# Designing a minibinder against a Bacillota YbaK-like domain

A tyrosine on a surface loop marks this site, which also takes in strand leucines, a phenylalanine and a helical lysine. The target is a YbaK/aminoacyl-tRNA synthetase-associated domain-containing protein from Bacillota, possibly a single domain of it, and the binder is a 69-residue helical miniprotein. Every structure and verdict here is computed, and none is measured.

Target sequence: MDLVQNILENAKVDYEFIFHEKQIYSAVEGAEYFGIKTGQTAPTLIIKTDKGHFAIIFSGSRNRIDFERIAKILNVSWAKLANKNKVQEITGFEPGSTPVVGLTLPAIFDKKLLQYPFVYGGSGQSNRTLKISPVTLTKLNQVVAFLDND

Starting binder: MSEEEERELVKLLAEAIKKRDVEAIVKIAVKLGYDPEDVMYYVRGYGGLSKSEEEEIVRRLREAKEAAQ

Folding the sequences together gives this model.
């Protein structure tokens, strides 16, 4: 049992792993594959700041992440996308498979996700997607801030 | 490739994404040796590209990887 699955089983939460052979590289590809709106996808990125690293779990409907807004929300001096090769060092996961649970980082959570009963996000493995309630995600992550609706 | 060379190429990649310059994105990603999954990490983080631009990037990177085998 891998780390992500172990966390979910121990928390005794409802979830589903959806296995797929096609690699999914974008929210749009994921939405088409699963027959859902892009906003129901939950991509996860690692943010570097002057006060450390954070995860951001956001709705795939967002066109761009505003790093100045992120810095203000976190009360940090600057924020930027963590370098891909640092993501694996920090999280233990490949950047394109960054899971929505199990990161042990403080997280920013996008309130847009809460409009859905389930969201589809990274699972730590490129051949599977995690389907899970966004409310559960807020409980399983160290959420320190929220992205509000536009 | 040195860590410093990679950082400079990643900076150029970020600028190419901001400009929506698909040709530059692919060229830099090939120099980095990045798989489509790795490139999409940056594309999604910086954002702003259309569905067709993202699909074109993925298609070209897959073709480049196949050609190198």
């Amino acid at each position: 049992m891998d780390l992500v699955q172990n966390i979910l089983e121990n928390a005794k939460v409802d979830y589903e792993f959806i296995f797929h052979e096609k690699q999914i590289y974008s929210a749009v590809e994921g939405a088409e594959y699963f027959g859902i709106k892009t906003g129901q996808t939950a991509p996860t990125l690692i943010i570097k700041t002057d006060k450390g690293h954070f995860a951001i779990i956001f709705s795939g409907s967002r066109n761009r992440i505003d790093f100045e807004r992120i810095a203000k929300i976190l009360n940090v001096s600057w924020a930027k996308l963590a370098n891909k090769n640092k993501v694996q060092e920090i999280t233990g996961f490949e950047p394109g498979s960054t899971p929505v649970v199990g990161l042990t980082l403080p997280a920013i959570f996008d309130k847009k996700l809460l409009q859905y009963p389930f969201v589809y996000g990274g699972s730590g493995q490129s051949n599977r997607t995690l389907k899970i309630s966004p409310v559960t995600l807020t409980k399983l992550n160290q959420v320190v801030a929220f992205l509000d609706n536009d | 490739m040195s860590e410093e060379e990679e950082r400079e190429l990643v900076k150029l990649l970020a600028e190419a994404i901001k400009k929506r310059d698909v040709e530059a994105i692919v060229k830099i990603a090939v120099k980095l040796g990045y798989d489509p999954e790795d490139v999409m990490y940056y594309v999604r983080g910086y954002g702003g590209l259309s569905k067709s631009e993202e699909e074109e990037i993925v298609r070209r990177l897959r073709e480049a990887k196949e050609a190198a085998q």

The binder's third helix makes most of the initial contacts. Its Pro36, Glu37 and Met40 gather around target Tyr25, while its Tyr41, Tyr42 and Tyr46 lie against target Leu81. Each mutant carries one swap in the binder and is compared with the template, the best design up to that point.

## p.Gly45Leu

The p.Gly45Leu swap is predicted to be strongly deleterious. Binder Gly45, in helix 3, only grazes target Leu45, Ile65, Phe67 and Leu81, and the mutant cannot be docked with confidence. A leucine suits those neighbours chemically, so it is probably too bulky for the space.

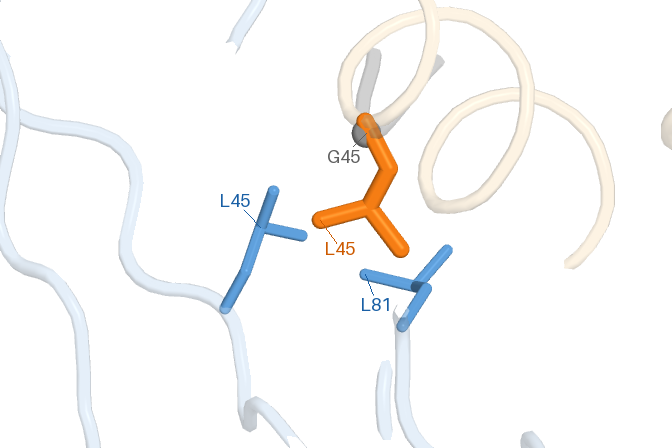
Binder p.Gly45Leu overlaid on the template's pose near target Leu45 and Leu81, with the old side chain gray, the new one orange and target residues blue. Dashes in these pictures mark polar contacts in a single prediction; only those that persist from model to model count as bonds in the text.

## p.Glu3Leu

Prediction rates p.Glu3Leu as neutral. Binder Glu3, in helix 1, has no consistent partner, and the leucine merely brushes target Lys48. The binder adopts a different pose without any advantage, so the template stays.

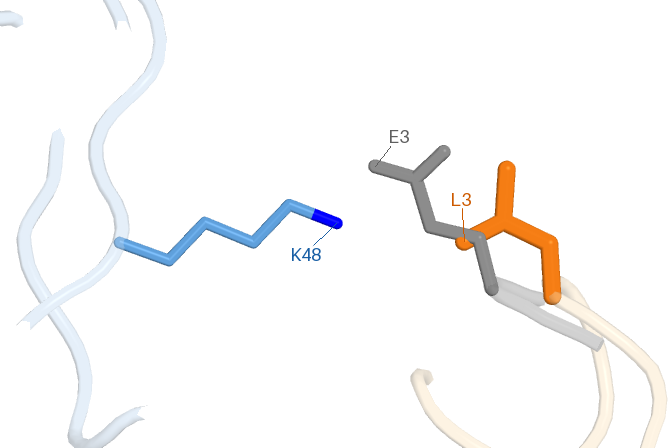
Binder p.Glu3Leu near target Lys48, with the old binder overlaid on the new pose.

## p.Tyr41Arg

For p.Tyr41Arg, the predicted effect is strongly deleterious. Binder Tyr41 nestles among target Leu45, Leu81, Lys84, Val87 and Pro95, and hydrogen-bonds to the backbone of target Ala82. Arginine leaves no reliable pose, presumably because a flexible, charged chain fits this largely nonpolar pocket poorly.

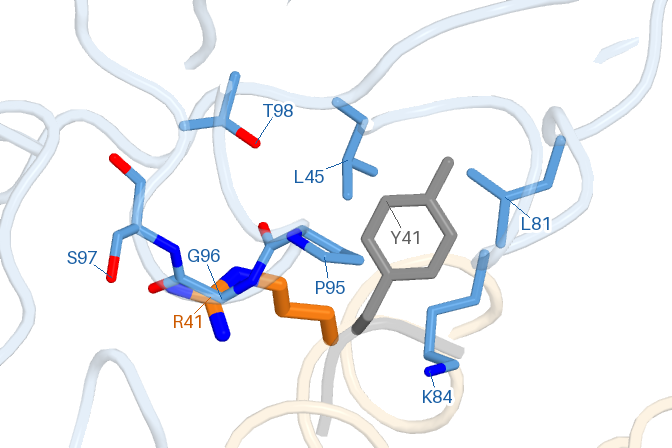
Binder p.Tyr41Arg overlaid on the template's pose among target Leu45, Leu81, Lys84 and Pro95.

## p.Tyr41Phe

The p.Tyr41Phe mutant is predicted to be strongly deleterious too. It keeps the ring and removes only the hydroxyl, yet no convincing complex emerges. The hydroxyl's bond to the target backbone apparently helps seat the ring.

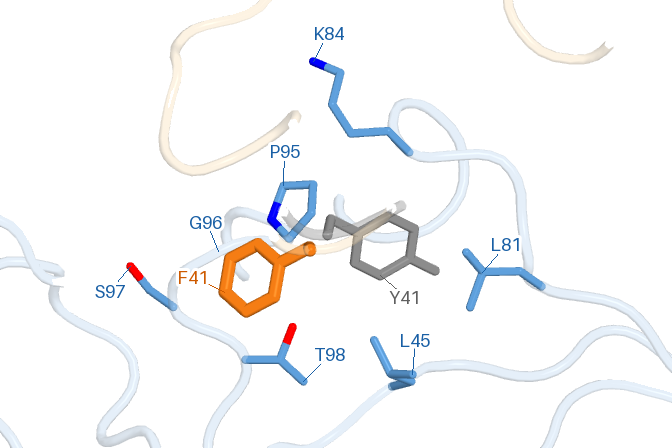
Binder p.Tyr41Phe overlaid on the template's pose among target Leu45, Leu81, Lys84 and Pro95.

## p.Glu37Lys

Reversing a charge with p.Glu37Lys is predicted to be beneficial. The glutamate rests on target Tyr25 and Gly96 and hydrogen-bonds to target Ser97. Lysine keeps the Tyr25 contact and forms a salt bridge with target Glu94, although binder Arg44 leaves target Ser26. A positive charge plausibly suits a spot where binder Asp38 already lies close to that glutamate. This mutant becomes the template.

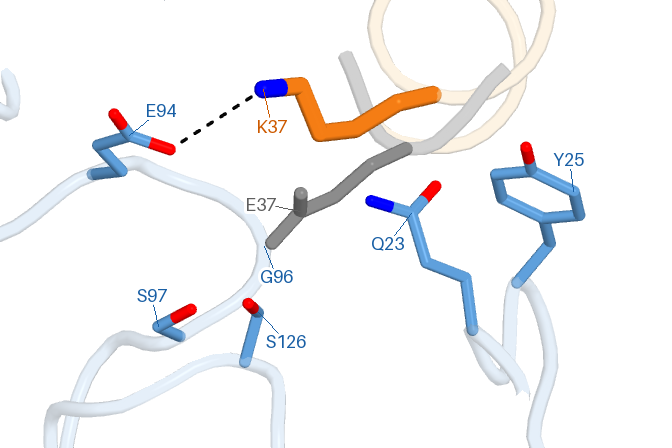
Binder p.Glu37Lys with target Tyr25, Glu94, Gly96 and Ser97.

## p.Gly48Val

A neutral result is predicted for p.Gly48Val. In the loop after helix 3, binder Gly48 shares a main-chain hydrogen bond with target Asn63, whereas valine packs against that residue. The exchange seems even, and the glycine stays.

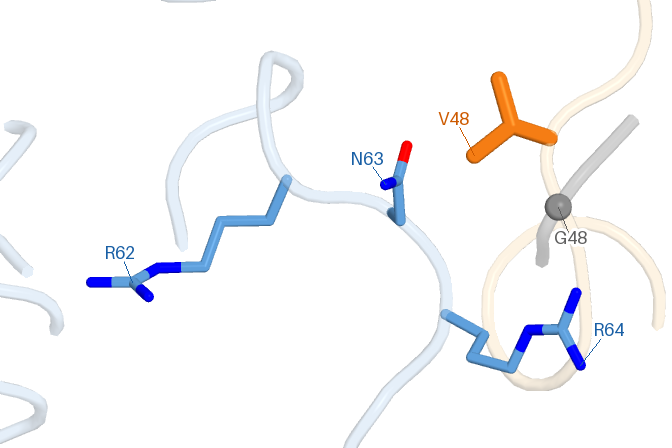
Binder p.Gly48Val beside target Arg62, Asn63 and Arg64.

## p.Gly47Tyr

Next door, p.Gly47Tyr is predicted to be deleterious. Binder Gly47 skims target Asn63 and Arg64, and the tyrosine settles against Arg64. That added contact does not explain the setback, but the loop may need glycine's flexibility.

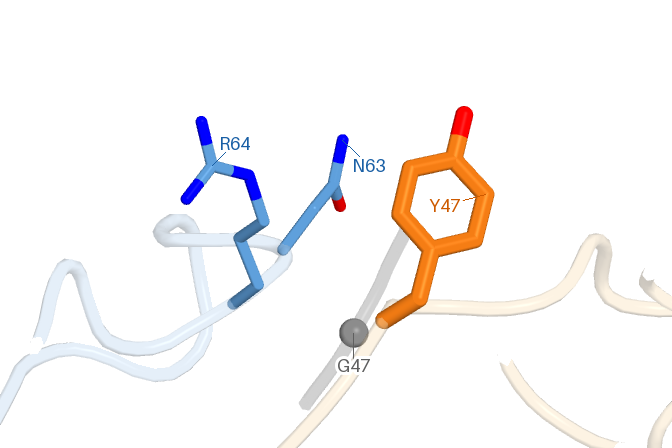
Binder p.Gly47Tyr beside target Asn63 and Arg64.

## p.Gly45Ala

With p.Gly45Ala, the prediction is beneficial. Where glycine made only glancing contact, alanine packs against target Phe67 and Leu81, and its backbone hydrogen-bonds to that of target Ile65. A methyl group probably fills the gap without the crowding of leucine, and alanine also favors helices. The swap joins Lys37 in the template.

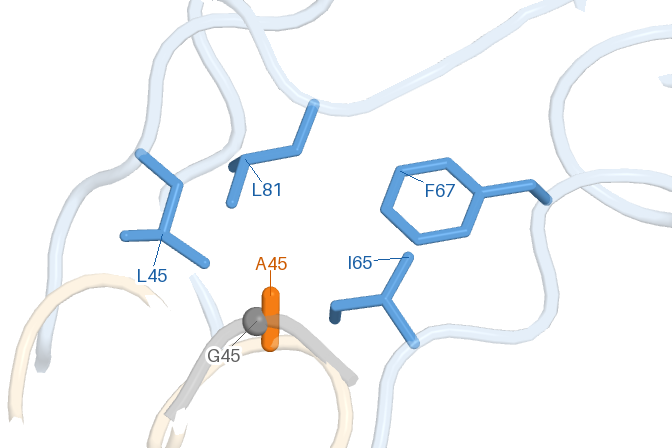
Binder p.Gly45Ala among target Leu45, Ile65, Phe67 and Leu81.

## p.Asp38Thr

The p.Asp38Thr swap is predicted to be beneficial. Threonine gives up the aspartate's salt bridge to target Lys84 but still leans on that residue, while binder Tyr41 and Tyr42 stop packing against it. Binder Lys37 now touches target Ser126 and hydrogen-bonds to the backbones of target Ile24 and Gly96. The lysine's new footing may outweigh the lost ion pair. Thr38 is carried forward.

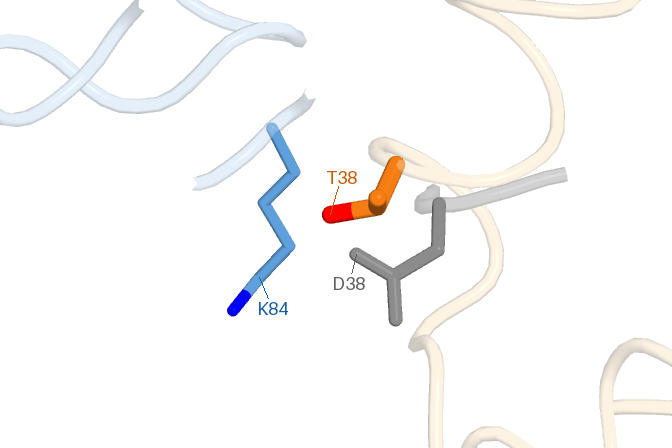
Binder p.Asp38Thr against target Lys84.

## p.Ala45Gln

Modelling finds p.Ala45Gln strongly deleterious. Glutamine reaches target Phe67 and Leu81 but forfeits alanine's main-chain bond to target Ile65. Binder Tyr41 also loses target Val87, and binder Lys37 loses its bond to target Ile24. A long, polar side chain probably unseats the helix from this nonpolar patch, so alanine stays.

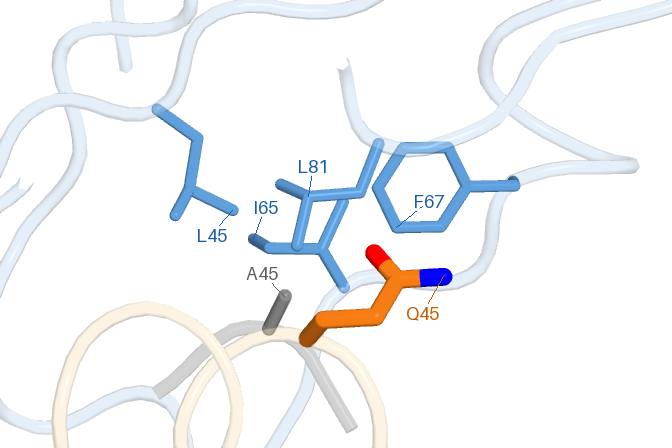
Binder p.Ala45Gln among target Leu45, Ile65, Phe67 and Leu81.

## p.Ala45Ile

The predicted outcome of p.Ala45Ile is strongly deleterious. Isoleucine preserves the bond to target Ile65 and packs more widely than alanine, against target Leu45, Phe58, Phe67 and Leu81. However, binder Lys37 loses target Ile24 and Ser126, and binder Thr38 leaves target Lys84. Extra bulk here seems to disturb the rest of the helix, even when it is nonpolar.

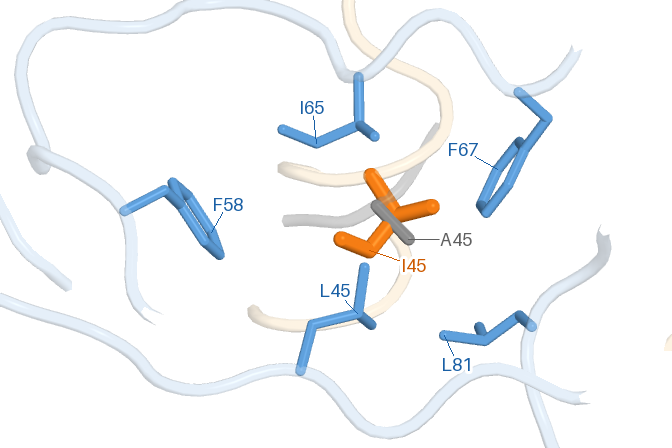
Binder p.Ala45Ile among target Leu45, Phe58, Ile65, Phe67 and Leu81.

## p.Pro36Tyr

Early in helix 3, p.Pro36Tyr is predicted to be deleterious. Both side chains rest on target Tyr25, but in the mutant, binder Lys37 loses its bonds to the backbones of target Ile24 and Gly96. The rigid proline may help position its neighbour, and it remains in the template.

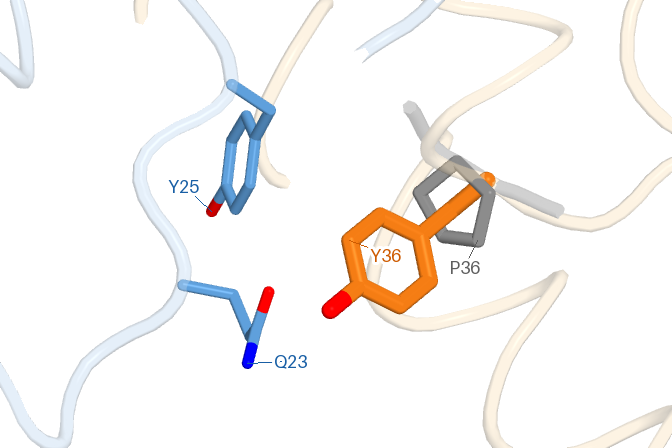
Binder p.Pro36Tyr beside target Gln23 and Tyr25.

## p.Tyr41Lys

A strongly deleterious effect is predicted for p.Tyr41Lys. In this template, binder Tyr41 sits among target Leu45, Leu81, Val87 and Pro95 and bonds to the backbones of target Ile46 and Ala82. Lysine, like arginine, yields no dependable pose, probably because it brings a charge into the pocket and cannot replace the ring.

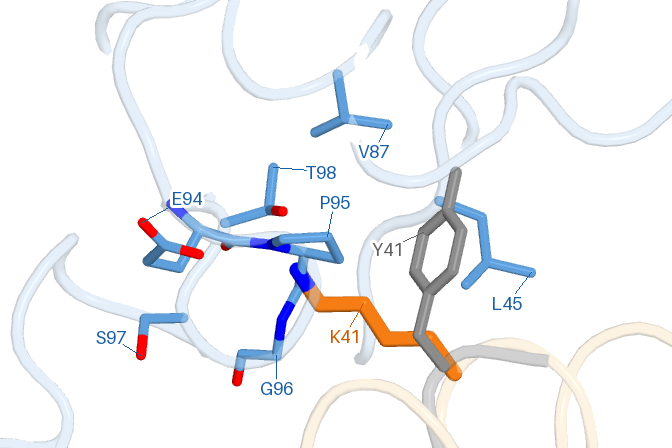
Binder p.Tyr41Lys overlaid on the template's pose near target Leu45, Val87, Glu94 and Pro95.

## p.Tyr41Phe on the current template

Repeated with Lys37, Thr38 and Ala45 present, p.Tyr41Phe is predicted to be deleterious. This time the binder docks, but the ring lies against target Pro43, Thr44 and Leu45, without the tyrosine's hydrogen bonds or its contacts with target Leu81, Val87 and Pro95. Binder Arg44 also shifts from target Pro43 to Gly60 and Asn63. Again the hydroxyl appears to locate the ring, and tyrosine stays.

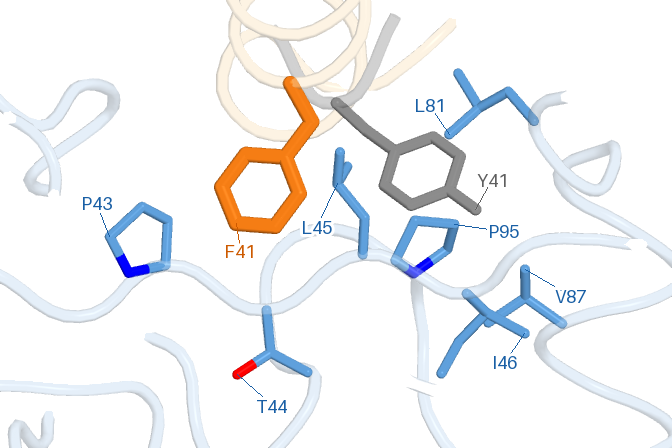
Binder p.Tyr41Phe among target Pro43, Thr44, Leu45, Leu81, Val87 and Pro95.

## p.Glu6Phe

In helix 1, p.Glu6Phe is predicted to be deleterious. Binder Glu6 hydrogen-bonds to target Asn85, while phenylalanine only brushes target Asn83 and Asn85. This polar edge seems to offer a ring nothing in return for the lost bond.

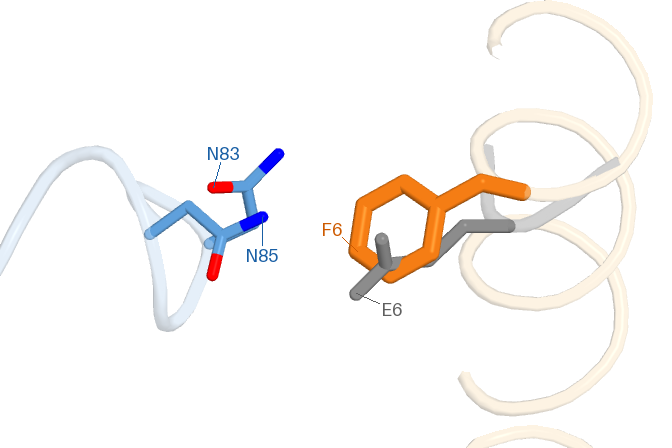
Binder p.Glu6Phe near target Asn83 and Asn85.

## p.Ala45Pro

The p.Ala45Pro mutant comes out as strongly deleterious in prediction. Proline retains the bond to target Ile65 and packs on it, along with target Leu45, Phe67 and Leu81. Yet binder Tyr46 loses target Leu81, and binder Arg44 trades packing on target Pro43 and Leu45 for backbone bonds to target Gly60 and Asn63. Proline is larger than alanine and lacks an amide hydrogen, so it probably distorts this turn of the helix. Alanine remains.

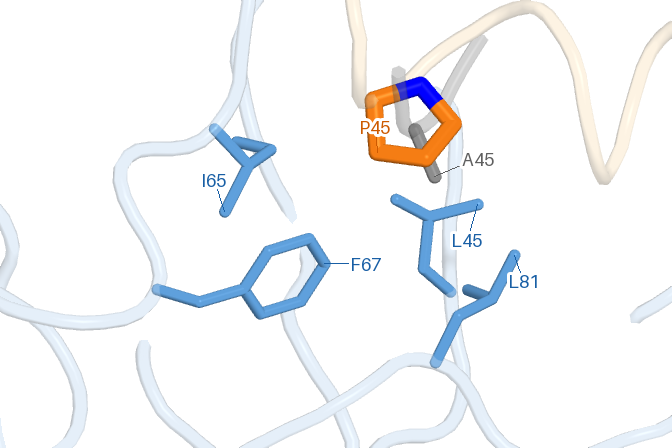
Binder p.Ala45Pro among target Leu45, Ile65, Phe67 and Leu81.

## p.Arg62Ile

In helix 4, p.Arg62Ile is predicted to be beneficial. Arginine and isoleucine both pack against target Tyr25, so the contacts alone do not explain the gain. A compact, uncharged side chain may simply suit the ring better. This mutant becomes the template.

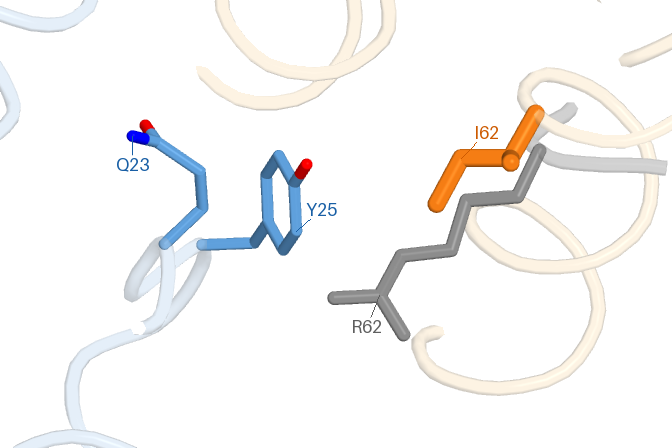
Binder p.Arg62Ile beside target Gln23 and Tyr25.

## What this target wants

The best design combines p.Glu37Lys, p.Asp38Thr, p.Gly45Ala and p.Arg62Ile. It is predicted to be a large improvement on the start, with a confidently modelled interface.

Final binder: MSEEEERELVKLLAEAIKKRDVEAIVKIAVKLGYDPKTVMYYVRAYGGLSKSEEEEIVRRLIEAKEAAQ

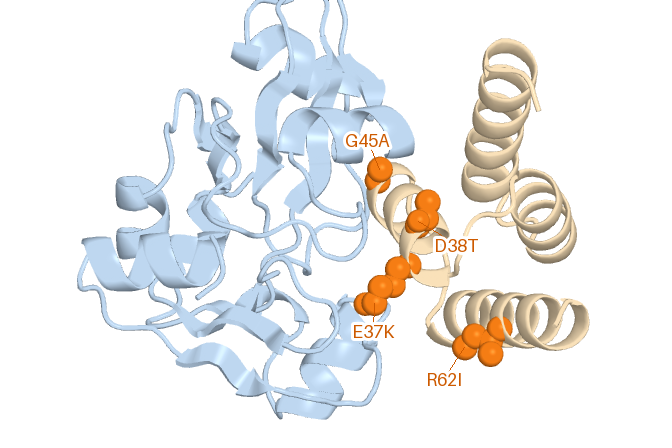
The final complex, with the target pale blue, the binder pale orange and side chains that differ from the start as orange spheres.

The predictions favor an interface carried by binder helix 3. Position 41 needs tyrosine, with its ring among target Leu45, Leu81, Val87 and Pro95 and its hydroxyl within reach of the target backbone. Position 45 needs something as small as alanine, close to target Ile65 and Leu81. Binder Tyr42 and Tyr46 also cover target Leu81, though neither is tested by a swap.

Around target Tyr25, the models favor proline at binder position 36, lysine at 37 and isoleucine at 62, alongside the unchanged Met40 and Val58. Beside target Lys84, they prefer threonine to aspartate at binder position 38. At the edges, they favor keeping binder Glu6 for target Asn85 and glycine at 47, while the swaps at 3 and 48 make little difference.

The changes to avoid, by these predictions, are a positive charge or a missing hydroxyl at binder position 41, proline or other side chains larger than alanine at 45, and aromatic rings at 6, 36 and 47.